A minibinder against the enoyl-CoA hydratase LiuC

Our target is LiuC, a putative enoyl-CoA hydratase/isomerase from an uncultured marine euryarchaeote, possibly just one domain of it. The site is an exposed strand edge flanked by helices. Every structure and binding effect here is inferred by computation, not observed.

The target sequence: MGGGMGLICACDFVVAKDSTHFGFPEVRIGMIPAVILPYVARKLTLSKIRELFITGERFDNSRAESLGILYHESNLDALVSKIKKGGPNAQKEIKSLLNKDIFSKSSSVRDTELAMLISKIREGSECIEGINSFLEKRQPKWGK

The starting binder, with 71 residues: SPFSFDWVILNRIPDQDERDEIRRLAAIALAEGGYEGLSEDEVDAFLDAGKKAFSERFGDDDDDYILAELN

The binder's first strand pairs with the target's, around target Phe13 and Val15. Its first helix lies against target Leu7 and Tyr39, and its second against target Leu76 and Val80. We compare each variant with the parent sequence, the best design so far.

Swap in alanine for Leu10, phenylalanine for Glu18 and arginine for Tyr65, and predicted binding is much weaker. No reliable complex emerges. Alanine probably cannot match leucine's reach from the strand to target Phe13 and Leu79, and phenylalanine cannot keep Glu18's salt bridge to target Lys95.

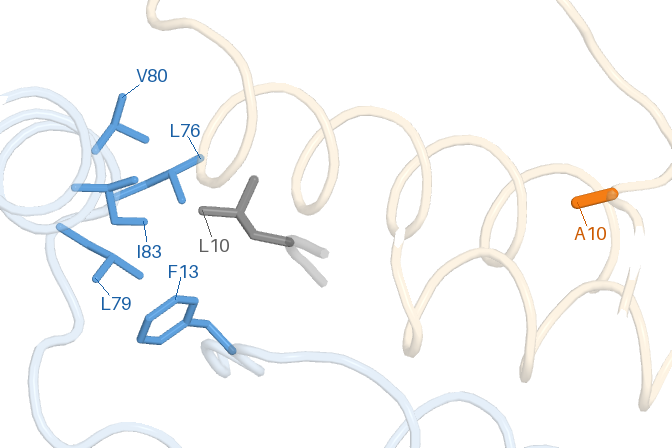
Alanine in place of Leu10, overlaid on the parent pose near target Phe13 and Leu79, with the old side chain gray, the new orange and the target blue. Dashes in these pictures mark polar contacts in a single prediction; the text counts only contacts that most of the models share.

Against the parent sequence, lysines in place of Leu10 and Tyr65, leucine for Asn11 and asparagine for Asp61 are predicted to leave a far poorer binder. The model cannot place it confidently. Both lysines put charge where there was nonpolar packing, including Tyr65's on target Ile83.

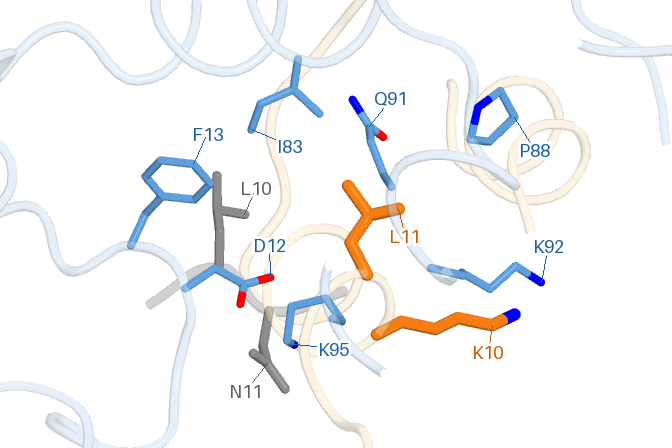
Lysine 10 and leucine 11, overlaid on the parent pose near target Asp12 and Phe13.

Introducing phenylalanine in place of Leu10, with lysines for Asn11 and Phe58, impairs modelled binding. The new ring reaches more of the target's hydrophobic surface, but Lys11 loses the hydrogen bond to target Asp12, and Lys58 gives up target Leu76 and Asp77. Those losses may outweigh the added packing.

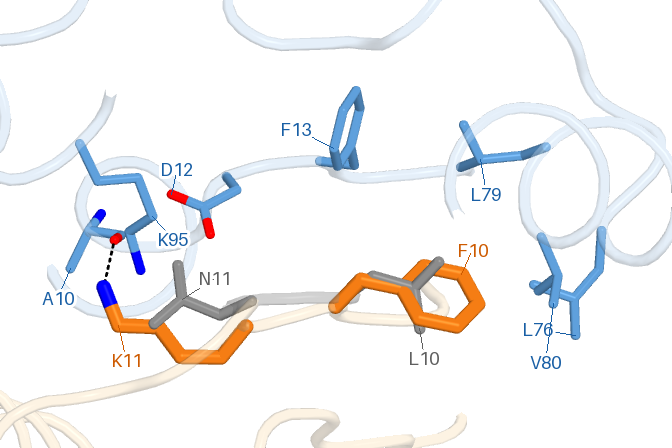
Phenylalanine 10 and lysine 11 near target Asp12, Phe13 and Leu79.

Here's my read on glutamate in place of Asp6, tyrosine for Leu10 and leucine for Glu32: probably a loss in predicted affinity. Positions 6 and 10 lose their backbone bonds to target Lys17 and Phe13, suggesting a loosened strand. Leucine also drops Glu32's hydrogen bond to target Gly3.

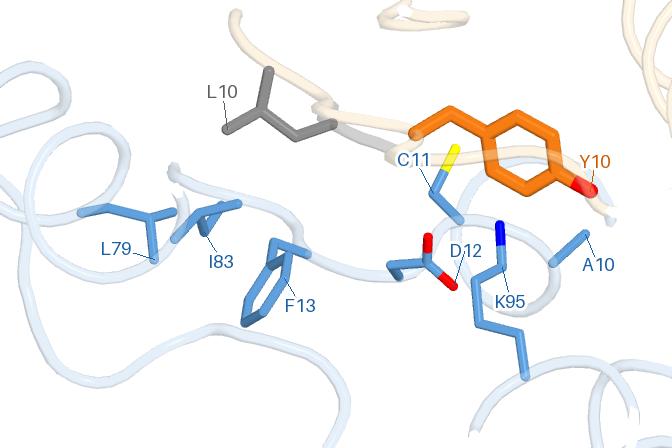
Tyrosine 10 near target Cys11 and Phe13.

With glycine in place of Val8, lysine for Asp15 and proline for Leu25, we expect a much weaker binder. No dependable pose appears. Glycine may slacken the strand that pairs with target Val15, while proline may disrupt the helix where Leu25 meets target Gly6, Leu7 and Tyr39.

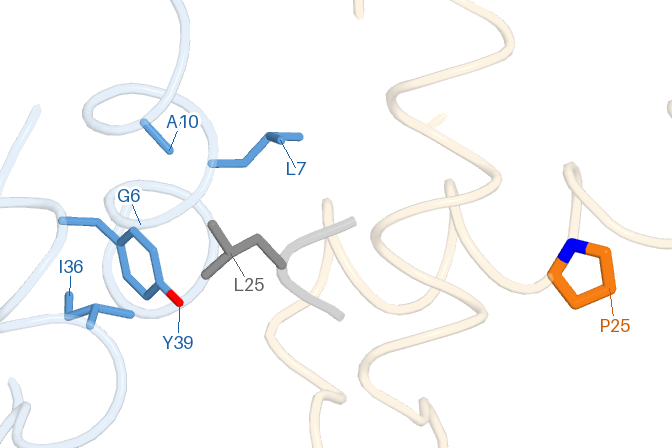
Proline 25, overlaid on the parent pose near target Leu7 and Tyr39.

Tyrosines in place of Asn11 and Glu32, glutamate for Arg12 and aspartate for Leu25 are predicted to leave a far poorer binder. Positions 11, 12 and 25 all disengage, including Arg12's loop contacts around target Gln91. Aspartate seems ill suited to Leu25's largely nonpolar site.

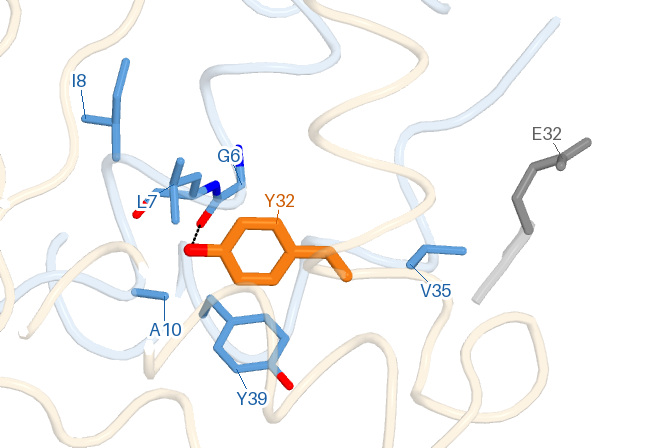
Tyrosine 32 near target Val35, with the parent overlaid on the new pose.

Introducing lysines in place of Asp6 and Ile22, with leucine for Phe58, impairs computed binding. Both lysines keep the old contacts, though Lys22 brings charge near target Leu7. Leu58 retains target Leu76 and Val80 but loses Asp77 and the backbone bond to Lys84, so the larger ring may fit better.

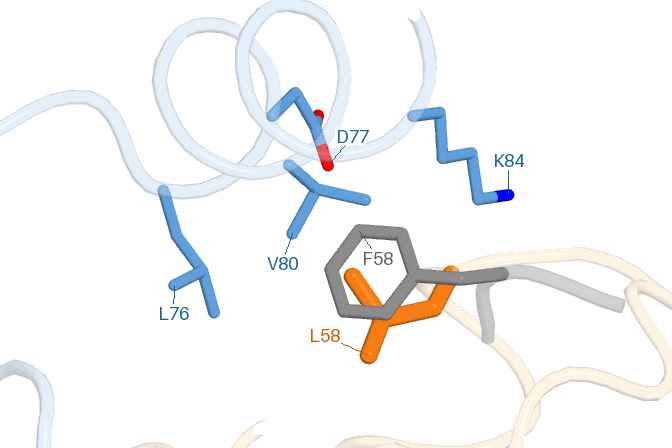
Leucine 58 near target Leu76, Val80 and Lys84.

My read on histidine in place of Glu18, isoleucine for Leu25, lysine for Ala29 and leucine for Phe58 is a large predicted loss. The binder's position becomes uncertain. Histidine removes the negative partner of target Lys95, and lysine may crowd Ala29's spot against target Leu7.

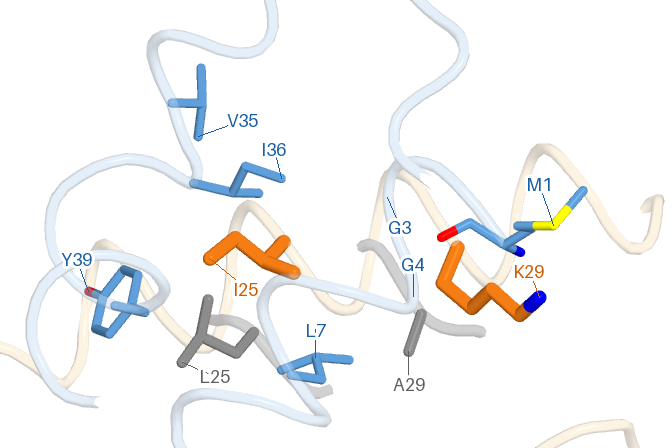
Isoleucine 25 and lysine 29 near target Gly3, Leu7 and Tyr39.

Swap in tyrosine for Leu25, asparagine for Glu32, tryptophan for Phe54 and alanine for Arg57, and modelled binding is much weaker. There is no trustworthy complex to inspect. The larger rings may not fit against target Leu7 and Val80, and alanine forfeits the salt bridge to target Asp77.

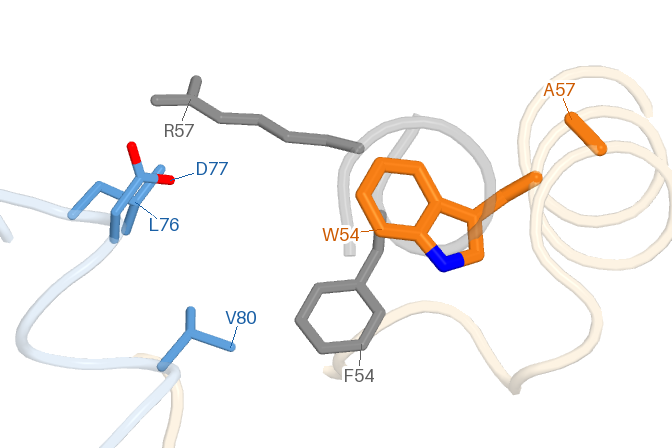
Tryptophan 54 and alanine 57, overlaid on the parent pose near target Asp77 and Val80.

Phenylalanine in place of Leu10, glutamine for Glu18, arginine for Leu25 and leucine for Asp62 give a poorer predicted binder. Arg25 reaches target Val35 and Ile36, and Leu62 finds target Val80 and Ile83. But the binder shifts, position 10 disengages, and the salt bridges to target Lys95 and Arg42 vanish.

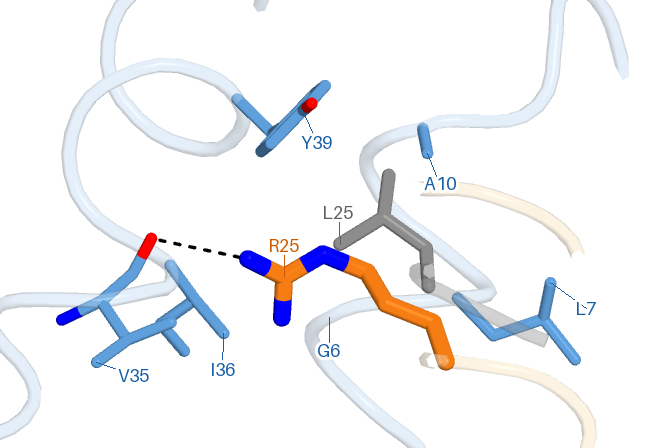
Arginine 25 near target Val35, Ile36 and Tyr39.

Introducing methionine in place of Leu10, glycine for Asp15 and lysine for Glu32 impairs predicted binding. Met10 touches target Ile83 but loses the pairing with target Phe13, and Lys32 lets go of target Gly2 and Gly3. Position 15 stays clear of the target.

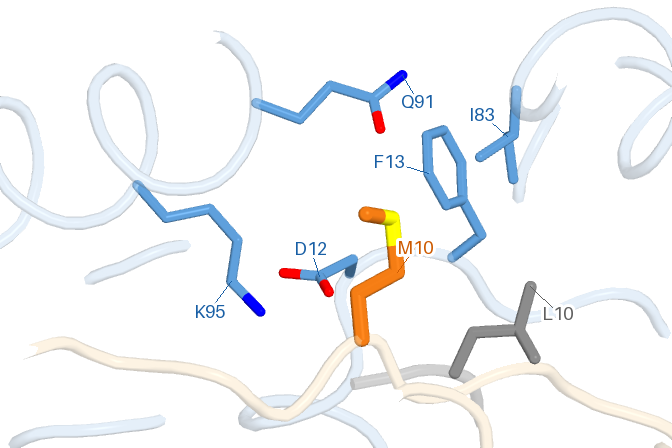
Methionine 10 near target Phe13 and Ile83, with the parent overlaid on the new pose.

For glycine in place of Ile9, leucine for Asn11 and phenylalanine for Asp61, my read is a probable gain in computed affinity. Phe61, in a loop that hardly touched the target, now lies on target Ile83 and Lys84. Leu11 keeps contact with target Cys11. Gly9 sheds packing, but binder Trp7 picks up target Leu7. We cannot divide the credit, and all three enter the parent sequence.

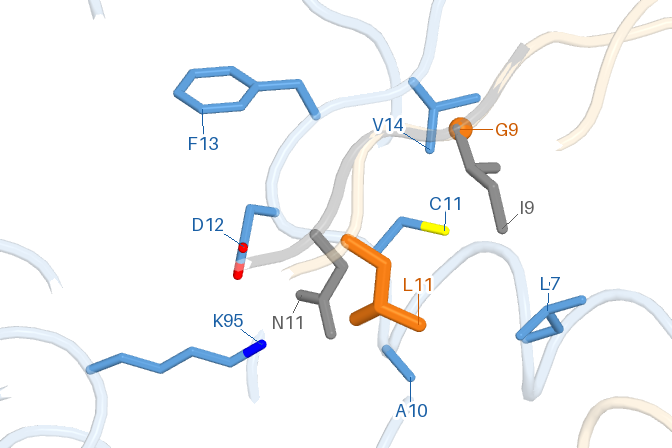
Glycine 9 and leucine 11 near target Leu7, Cys11 and Phe13.

With phenylalanine in place of Leu10, isoleucine for Leu25 and leucine for Glu32, the binder ends up weaker in the model. Phe10 preserves strand pairing and Ile25 keeps leucine's partners. The clearest loss is Glu32's hydrogen bonding to the backbone of target Gly2 through Gly4, which leucine's side chain cannot supply.

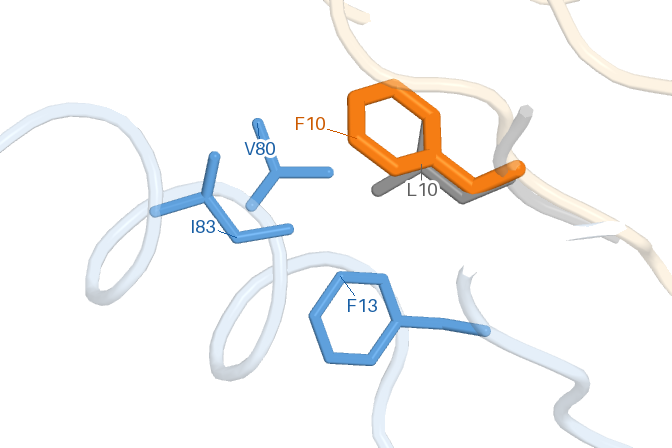
Phenylalanine 10 near target Phe13, Val80 and Ile83.

Isoleucine in place of Leu25, leucine for Ile28 and aspartate for Phe61 are predicted to leave binding about unchanged, so the parent sequence stays. Ile25 again keeps its partners, and Leu28 trades target Gly3 for Val35. Asp61 makes no lasting contact, which cautions against crediting the earlier gain to Phe61 alone.

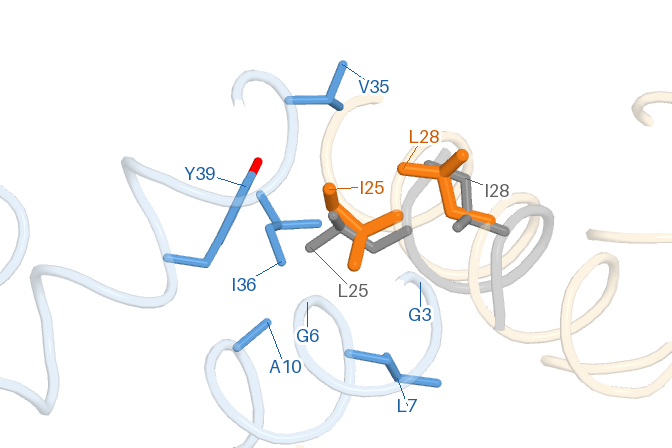
Isoleucine 25 and leucine 28 near target Leu7, Val35 and Tyr39.

Introducing arginine in place of Glu18, glutamate for Arg24, histidine for Arg57 and leucine for Phe61 impairs modelled binding. The salt bridges to target Lys95 and Asp77 both disappear, a plausible cause. Leu61 keeps target Lys84 but loses Ile83, while position 24 remains marginal.

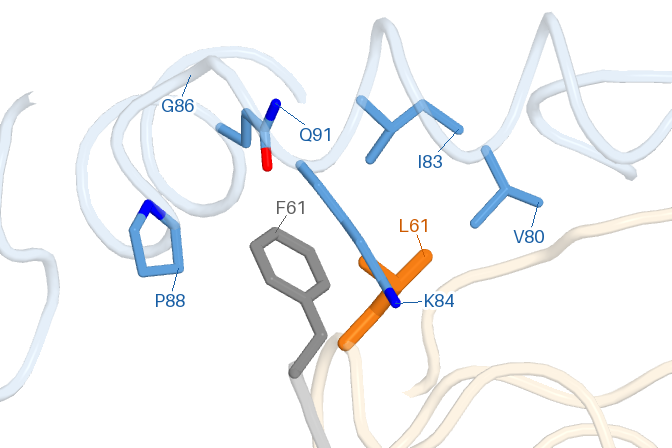
Leucine 61 near target Ile83 and Lys84.

My read on alanine in place of Leu10, histidine for Glu18, arginine for Leu25 and methionine for Arg57 is a large loss in predicted affinity. No convincing pose forms. Together they shrink the side chain on target Phe13, put charge beside target Leu7 and remove those same salt bridges.

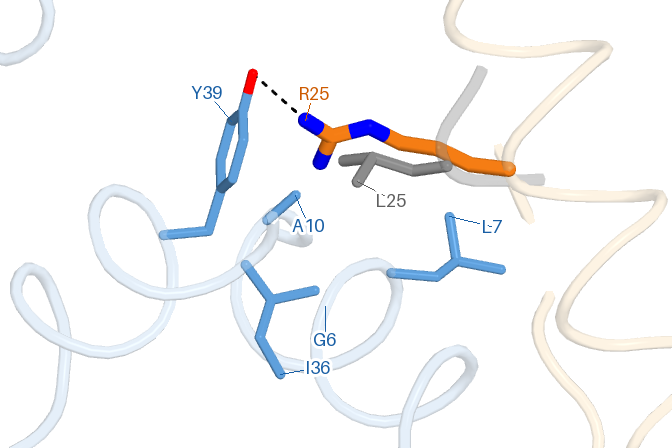
Arginine 25 near target Leu7 and Tyr39.

Swap in methionine for Leu10, tyrosine for Ile28 and leucine for Asn71, and the binder is expected to bind much like the parent sequence, which we keep. This time Met10 holds the strand pairing and touches target Phe13 and Val80, so methionine seems tolerable here. Tyr28 adds target Val35 without evident benefit, and Leu71 sits clear of the target.

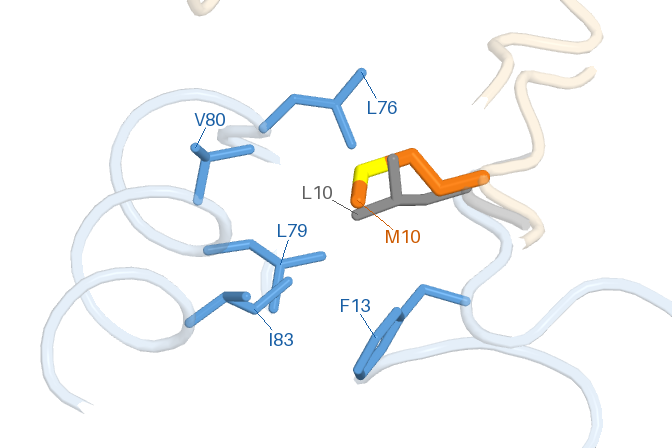
Methionine 10 near target Phe13 and Val80.

Valine in place of Ala29, proline for Asp62, glycine for Ala68 and isoleucine for Leu70 are predicted to make a better binder. Val29 keeps target Leu7 and adds Gly3, perhaps filling space that alanine left. Ile70 moves from target Lys17 to the nonpolar Leu76. Pro62 and Gly68 have no lasting target contact, so any effect of theirs is probably indirect. All four are carried forward.

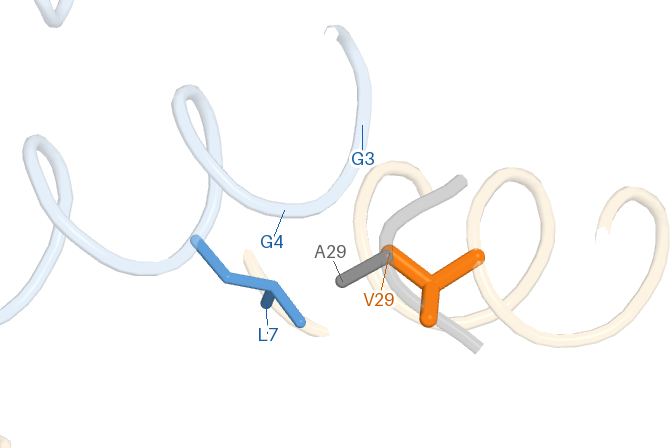
Valine 29 near target Gly3, Gly4 and Leu7.

Introducing glutamate in place of Asp6, arginine for Leu10, alanine for Arg24 and histidine for Glu32 severely impairs predicted binding. The model finds no secure placement. Arginine brings charge to target Phe13 and Ile83, alanine removes a hydrogen bond to target Tyr39, and glutamate may disturb Asp6's fit against target Thr20.

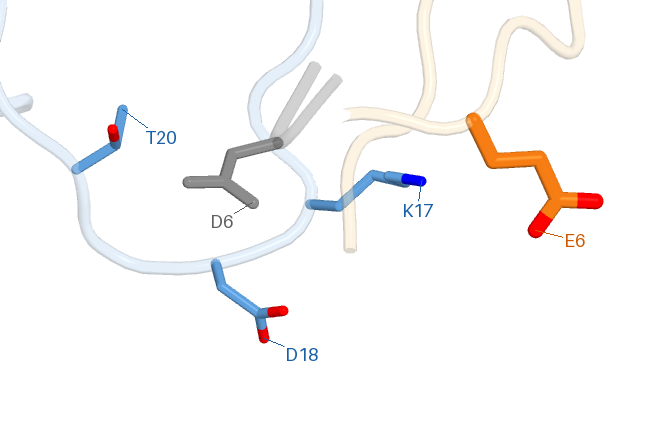
Glutamate 6, overlaid on the parent pose near target Lys17, Asp18 and Thr20.

The best design overall therefore carries Gly9, Leu11, Val29, Phe61, Pro62, Gly68 and Ile70. It is predicted to bind far better than the starting binder, with a confidently modelled interface.

Its sequence: SPFSFDWVGLLRIPDQDERDEIRRLAAIVLAEGGYEGLSEDEVDAFLDAGKKAFSERFGDFPDDYILGEIN

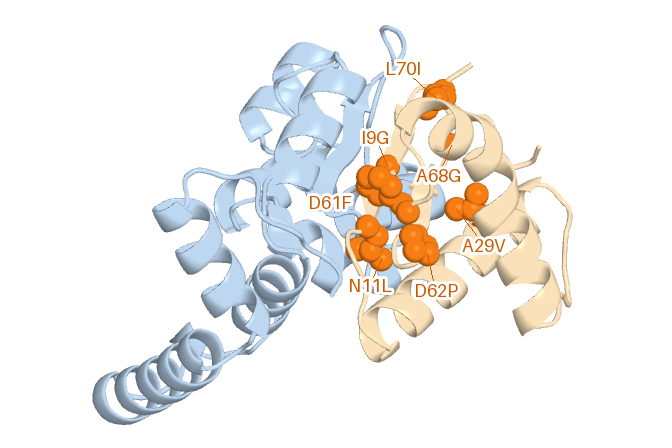
The final complex, with the target pale blue, the binder pale orange and the changed side chains as orange spheres.

So what does this target want? Since substitutions always came in groups, each preference is an inference. The predictions favor a binder strand whose backbone, at positions 6, 8 and 10, pairs with target Lys17, Val15 and Phe13. They favor leucine or perhaps methionine at binder position 10, leucine or isoleucine at 25 and valine at 29, the last two covering target Leu7. Phenylalanines at 54 and 58 suit the hydrophobic patch at target Leu76 and Val80.

Around that core, they favor keeping binder Glu18 opposite target Lys95, Arg57 opposite target Asp77, and Arg12 near target Gln91. Binder Glu32 also seems worth keeping, though its contacts are faint in the best design. They disfavor charge at binder positions 10, 25, 29 and 58, alanine at 10, proline at 25, and extra packing that comes at the expense of strand pairing.